The target is a DUF2262 domain-containing protein from Microbacteriaceae.

Target sequence: MDDLPQSVVIGGAEFSRVDSDDSIACWTSTIDVDGSRSWSVNIVIDPAAAPDAAVRERAATVCSGWEGYVEIAADYLLERLREPQFALEPSELVKLDAAESPFDAPEAVIWGDGSWMLRFAESSLEMADPFGIGVRFEGTTATAVEDLSDADPV

Starting minibinder sequence: SRELYNQWRGVKRVIFFFYMAYKRRLKAAAASEEEFEANREKHAEMMYATDEYFYILWLLENQ

Predicted structure:
Amino acid sequence: MDDLPQSVVIGGAEFSRVDSDDSIACWTSTIDVDGSRSWSVNIVIDPAAAPDAAVRERAATVCSGWEGYVEIAADYLLERLREPQFALEPSELVKLDAAESPFDAPEAVIWGDGSWMLRFAESSLEMADPFGIGVRFEGTTATAVEDLSDADPV
Amino acid sequence: SRELYNQWRGVKRVIFFFYMAYKRRLKAAAASEEEFEANREKHAEMMYATDEYFYILWLLENQ
Repeated sequence: MDDLPQSVVIGGAEFSRVDSDDSIACWTSTIDVDGSRSWSVNIVIDPAAAPDAAVRERAATVCSGWEGYVEIAADYLLERLREPQFALEPSELVKLDAAESPFDAPEAVIWGDGSWMLRFAESSLEMADPFGIGVRFEGTTATAVEDLSDADPV
Repeated sequence: SRELYNQWRGVKRVIFFFYMAYKRRLKAAAASEEEFEANREKHAEMMYATDEYFYILWLLENQ
């Protein structure tokens, strides 16, 4: 048992400690969507430590602007994934033009240095297997697509 | 069921946290993107195949 907090309240949202091994420390705050689904804002600190002021300020900003950041991230992906470097097949590109968004289950991860990513944990795109598709943020600006497909086990 | 789905999402989220933490450690240790890619195979076992982590997470999911 370590002496890290089991709960941290940031901007009125409760972040609850998540079971993990001792090497990292994780806290999760849930965002209810419609009574049956919820998304999350997460703090993950490696090596394990309590969130400092910069991390807490980032978490407050992300929680308070949540819906806006989800929109920014989705729009960013819709533009960036058409670029040749992502090499989407025509059958995948068509999903970007669909009436229903190909991006779902938005979740954030805020790291110990205050940097963060908004990840769509579910997507109809093949590249989203197994962890979805991430958008790296610098401050409040989307700056990169995080390709999470290299996480497949060997 | 919806309960199993939500439990599975929770387990996968924690696995993702370890995957990202490990990836970030490798990137911070590498002198370049090329070195990062060259080291990935030697650490592939750590990304998903840590049997102890998967077993513990599976137990939590099946409570």

All structures and outcomes here are computed, so every statement about binding is a prediction and not an experimental measurement.

## Trial 1: Y19M and R25P

We begin with Y19M and R25P in the binder's first helix, and the modelled interface deteriorates sharply. Y19 originally rests against target F131 and A151 and hydrogen-bonds to D150, while R25 forms a salt bridge with target D46. Methionine lacks the hydroxyl, and proline removes the charge and tends to disrupt helices. Either could explain why the binder finds no reliable placement.

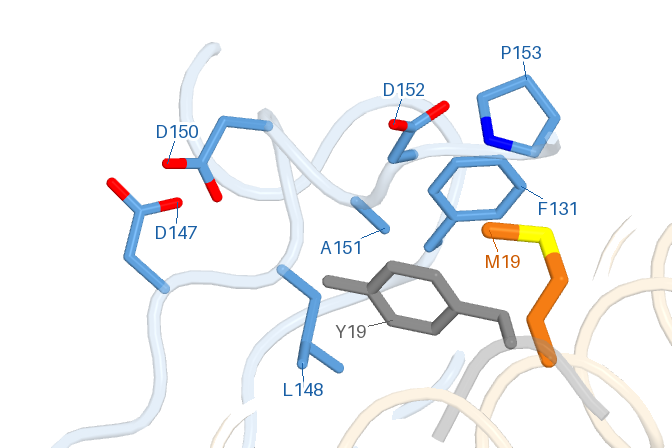
Y19M near target F131, D150 and A151, with the old side chain gray, the new one orange and target residues blue. In every panel, a dashed line is a polar contact in that particular model; the description keeps to bonds found in a majority of the models.

## Trial 2: Y5F and R13M

Y5F with R13M is expected to hurt binding. These first-helix residues both engage target glutamates, Y5 through a hydrogen bond to E122 and R13 through a salt bridge to E107. The replacements keep similar bulk but shed the polar groups, which may be why the model cannot settle on a bound arrangement.

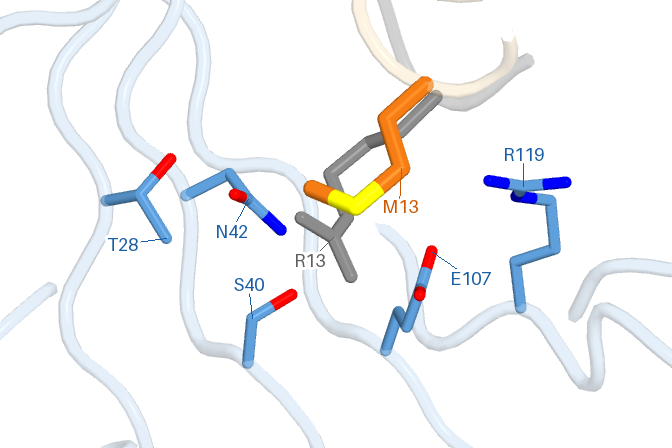
R13M beside target S40, N42, E107 and R119.

## Trial 3: R24T and R25I

Next come R24T and R25I, predicted to impair binding severely. Binder R24 lies against target W111 and pairs with D113, while R25 pairs with D46. Short, neutral, branched side chains can make neither salt bridge and suit a helix less well. No dependable complex emerges, so we keep the starting design.

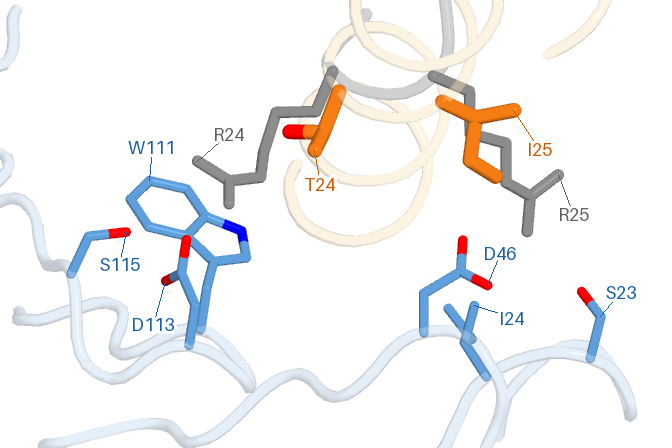
R24T and R25I near target D46, W111 and D113.

## Trial 4: Y19S and M20F

With Y19S and M20F, the modelled interface deteriorates. Serine gives up the ring that meets target F131, and phenylalanine puts a rigid ring where the flexible M20 fits against target W111 and M117. A gap or crowding could be responsible, but the placement is too uncertain to tell.

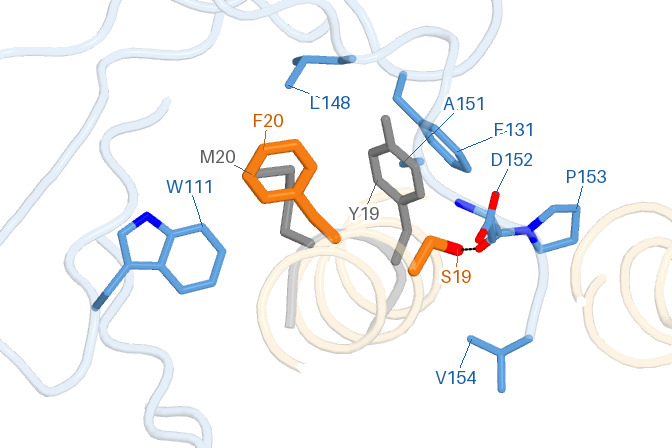
Y19S and M20F near target W111, F131 and L148.

## Trial 5: K12H and R25N

The edits K12H and R25N are predicted to impair binding. Binder K12 donates a hydrogen bond to the backbone of target P130, which the shorter histidine may not reach, and asparagine cannot replace R25's salt bridge to target D46. Again, there is no trustworthy complex to inspect.

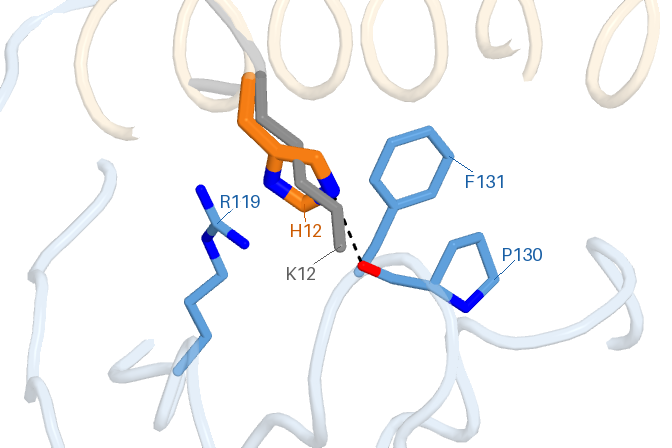
K12H beside target R119, P130 and F131.

## Trial 6: N6Y and M47N

N6Y and M47N, one in each helix, leave predicted binding essentially unchanged. N6 has no stable partner, and tyrosine only brushes target S36, R37 and S38. Asparagine at position 47 loses methionine's faint contact with target D150. Both positions seem peripheral in this arrangement, and neither edit is kept.

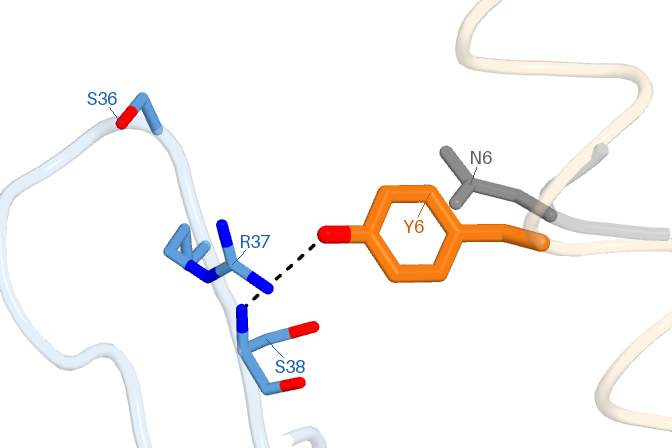
N6Y beside target S36, R37 and S38.

## Trial 7: F16W and A44T

Now take F16W and A44T, which are expected to hurt binding. Binder F16 nestles among target M117, R119, F131 and L148, whereas A44, in the second helix, makes no lasting contact. Tryptophan may be too large for F16's site, although without a reliable structure we cannot clear the threonine.

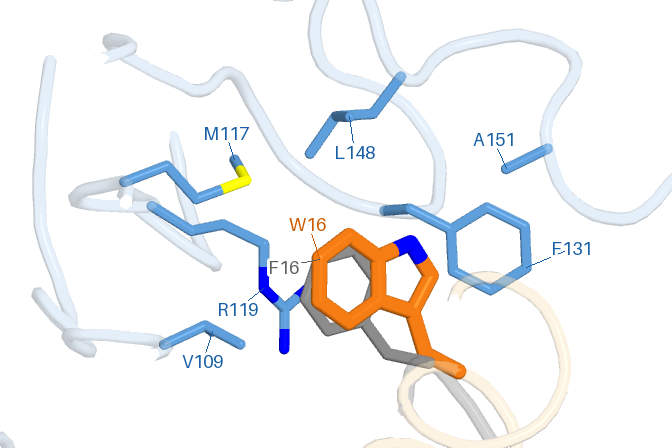
F16W among target M117, R119, F131 and L148.

## Trial 8: R2H and F16Y

Under R2H and F16Y, the modelled interface deteriorates badly. Binder R2 only grazes target S36, which makes position 16 the likelier cause. Tyrosine adds a hydroxyl to a largely nonpolar site, and the binder loses any well-defined placement. Together with the tryptophan result, this suggests little tolerance for anything larger than phenylalanine.

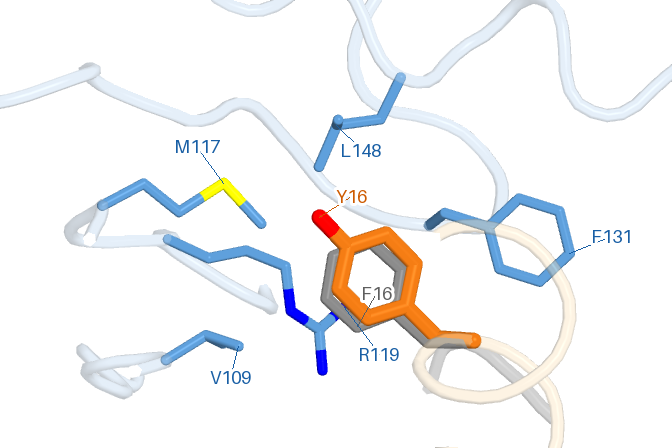
F16Y among target M117, R119, F131 and L148.

## Trial 9: F36L and A44L

F36L and A44L, both in the second helix, are predicted to improve binding greatly. Neither original residue holds a steady contact. Now L36 lightly touches target A151, and L44 packs against target P130 and F131, a nonpolar surface suited to leucine.

The binder also shifts. Its W8 and R9 engage target E122, and its A21 moves from target D46 to I24, while K12 loses target P130 and I15 loses F131. The gain may come from this repositioning, and we cannot assign it to either edit alone. Both are carried forward in the best design so far.

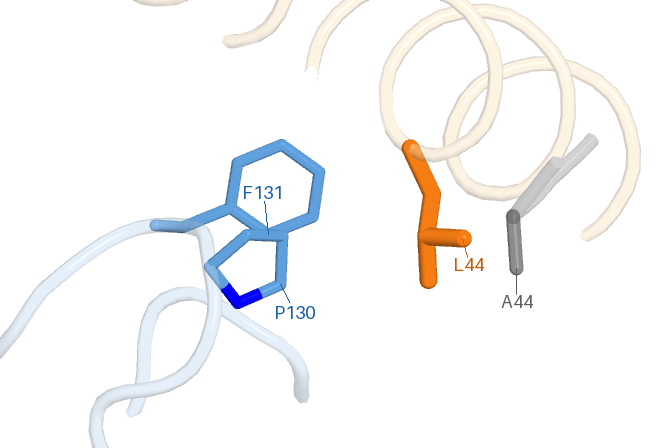
A44L beside target P130 and F131, with the old binder laid onto the new pose.

## Trial 10: R2V and Y22F

On that background, R2V and Y22F are expected to hurt binding substantially. Binder R2 now forms a salt bridge with target D32 and a hydrogen bond to the G35 backbone; valine merely rests on S36. Binder Y22 hydrogen-bonds to target D21 and leans on I24, but phenylalanine keeps neither contact. The binder shifts again, and W8 and R9 lose target E122, suggesting that the lost polar groups help hold it in place.

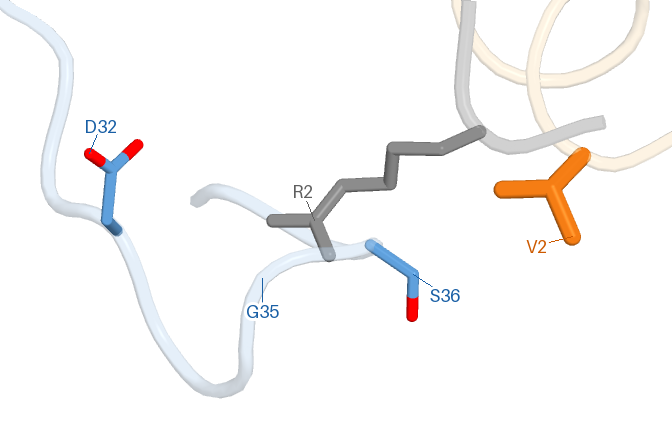
R2V near target D32, G35 and S36.

## Trial 11: F18L and E33L

For F18L with E33L, the prediction stays about level. Leucine at position 18 retains target D21 and I24 but loses S20. In the second helix, E33L removes a negative charge near target D152. That could relieve repulsion, yet with contacts elsewhere both gained and lost there is no net benefit, and the edits are dropped.

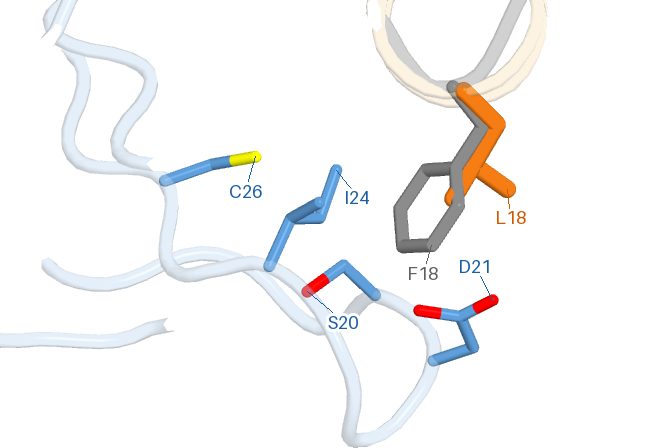
F18L beside target S20, D21, I24 and C26.

## Trial 12: R40V and H43I

When R40V and H43I enter the second helix, the modelled interface deteriorates markedly. Binder R40 hydrogen-bonds to the backbone of target S149, whereas valine just skims D150. Isoleucine preserves H43's packing on target F131. The missing arginine is therefore a plausible cause, though binder W8 and Y22 also lose their partners.

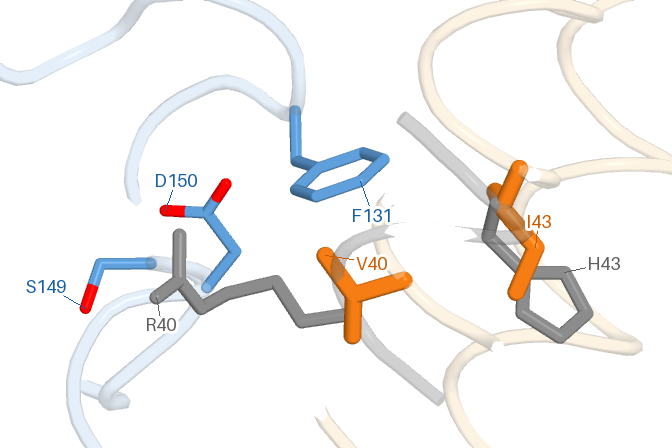
R40V and H43I near target F131, S149 and D150.

## Trial 13: Y19S and K23Y

Pairing Y19S with K23Y is predicted to impair binding. In the best design so far, Y19 packs against target F131 and L148 and hydrogen-bonds to the L148 backbone. Serine keeps only a glancing contact with F131. Position 23 trades a hydrogen bond to the target's D150 backbone for one to A151, so lost packing at position 19 seems the likelier explanation.

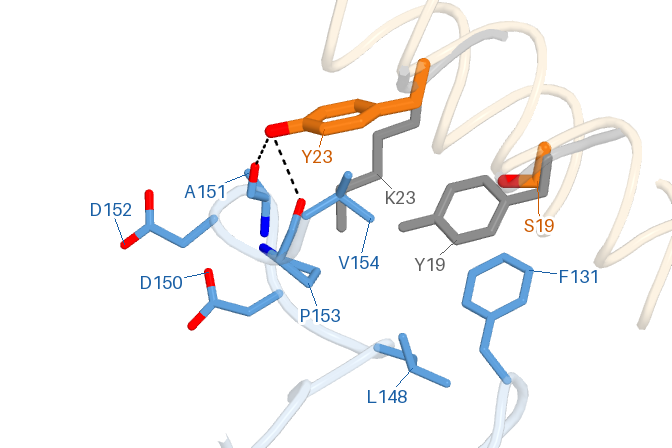
Y19S and K23Y near target F131, L148, D150 and A151.

## Trial 14: Y19D and R25M

Y19D and R25M are expected to hurt binding heavily. Aspartate replaces the ring against target F131 and L148 with a negative charge near an already acidic loop. Methionine cannot reproduce R25's hydrogen bond to target S23 or its salt bridge with D46. No convincing complex forms in the model.

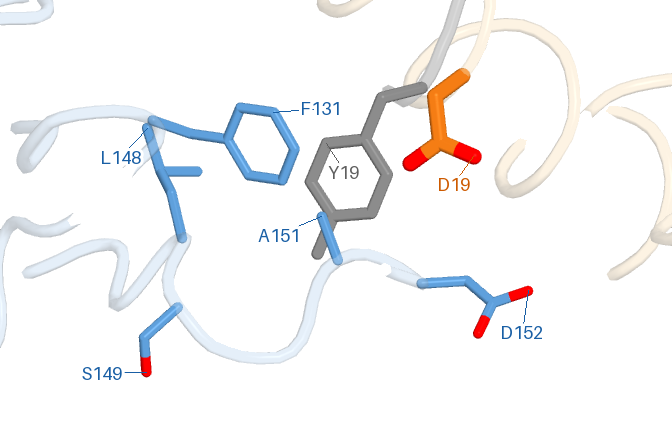
Y19D near target F131, L148 and D152.

## Trial 15: F17N and L44A

With F17N and L44A, the modelled interface improves. Binder F17 lies on target strand residues C26, N42 and V44. Asparagine loses C26 but keeps the others and adds a hydrogen bond to N42, suggesting that a small amide suits this partly polar surface. Binder R13 and F18 gain packing nearby, while R40 loses its hydrogen bond to target S149.

Alanine, restored at position 44, still touches target F131 but not P130, so leucine is evidently not essential there. Although their effects cannot be separated, both edits are carried forward.

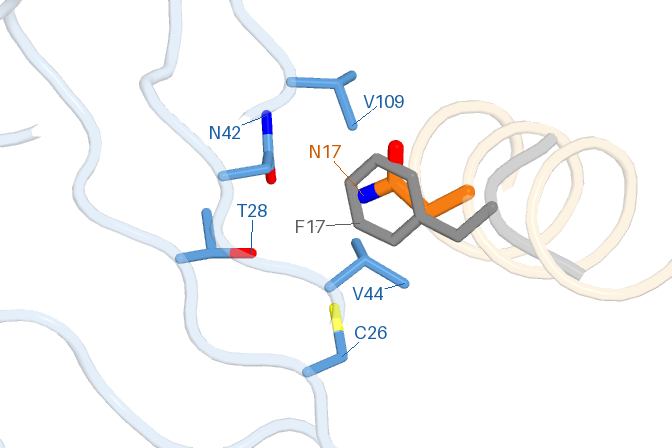
F17N beside target C26, N42 and V44.

## Trial 16: Y19H and R40M

The combination of Y19H and R40M is predicted to impair binding strongly. Histidine keeps neither Y19's packing on target F131 nor its hydrogen bond to the L148 backbone. Binder R40 rests on target F131 and S149, but methionine only grazes A151. Binder H43 also lets go of F131, so the loss probably reflects poorer coverage of that ring.

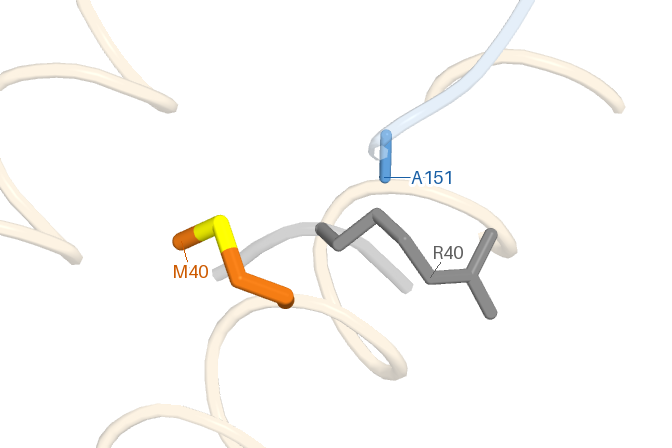
R40M near target A151, with the old binder laid onto the new pose.

## What the target wants

The overall best is the design from trial 15, which differs from the start by F17N and F36L. Its interface is confidently modelled, and it is predicted to bind far better.

Final sequence: SRELYNQWRGVKRVIFNFYMAYKRRLKAAAASEEELEANREKHAEMMYATDEYFYILWLLENQ

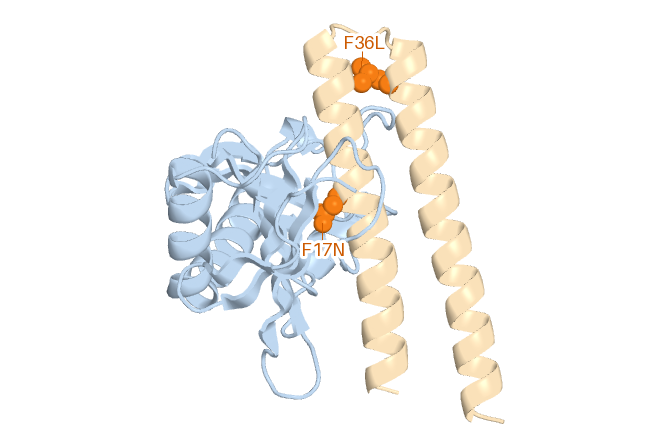
The final complex, with the target pale blue, the binder pale orange and the side chains that differ from the start as orange spheres.

The predictions favor a first helix with a nonpolar center: F16 against target M117, R119, F131 and L148, M20 against W111 and L148, and Y19 combining a ring on F131 with a hydrogen bond to the L148 backbone. Alongside these, they favor a small amide at position 17 facing target N42. The second helix, carrying L36, covers target F131 with R40, H43, A44 and M47.

Around that center, the favored design matches arginines to the target's acids: R9 to E107 and E122, R13 to E107, R24 to D113 and R25 to D46. Binder R2 and Y22 add hydrogen bonds to target G35 and D21.

Because edits come in pairs, individual requirements remain inferences. Still, the predictions argue against enlarging F16, replacing Y19, or exchanging the arginines at positions 2, 13, 24, 25 and 40 for largely uncharged side chains.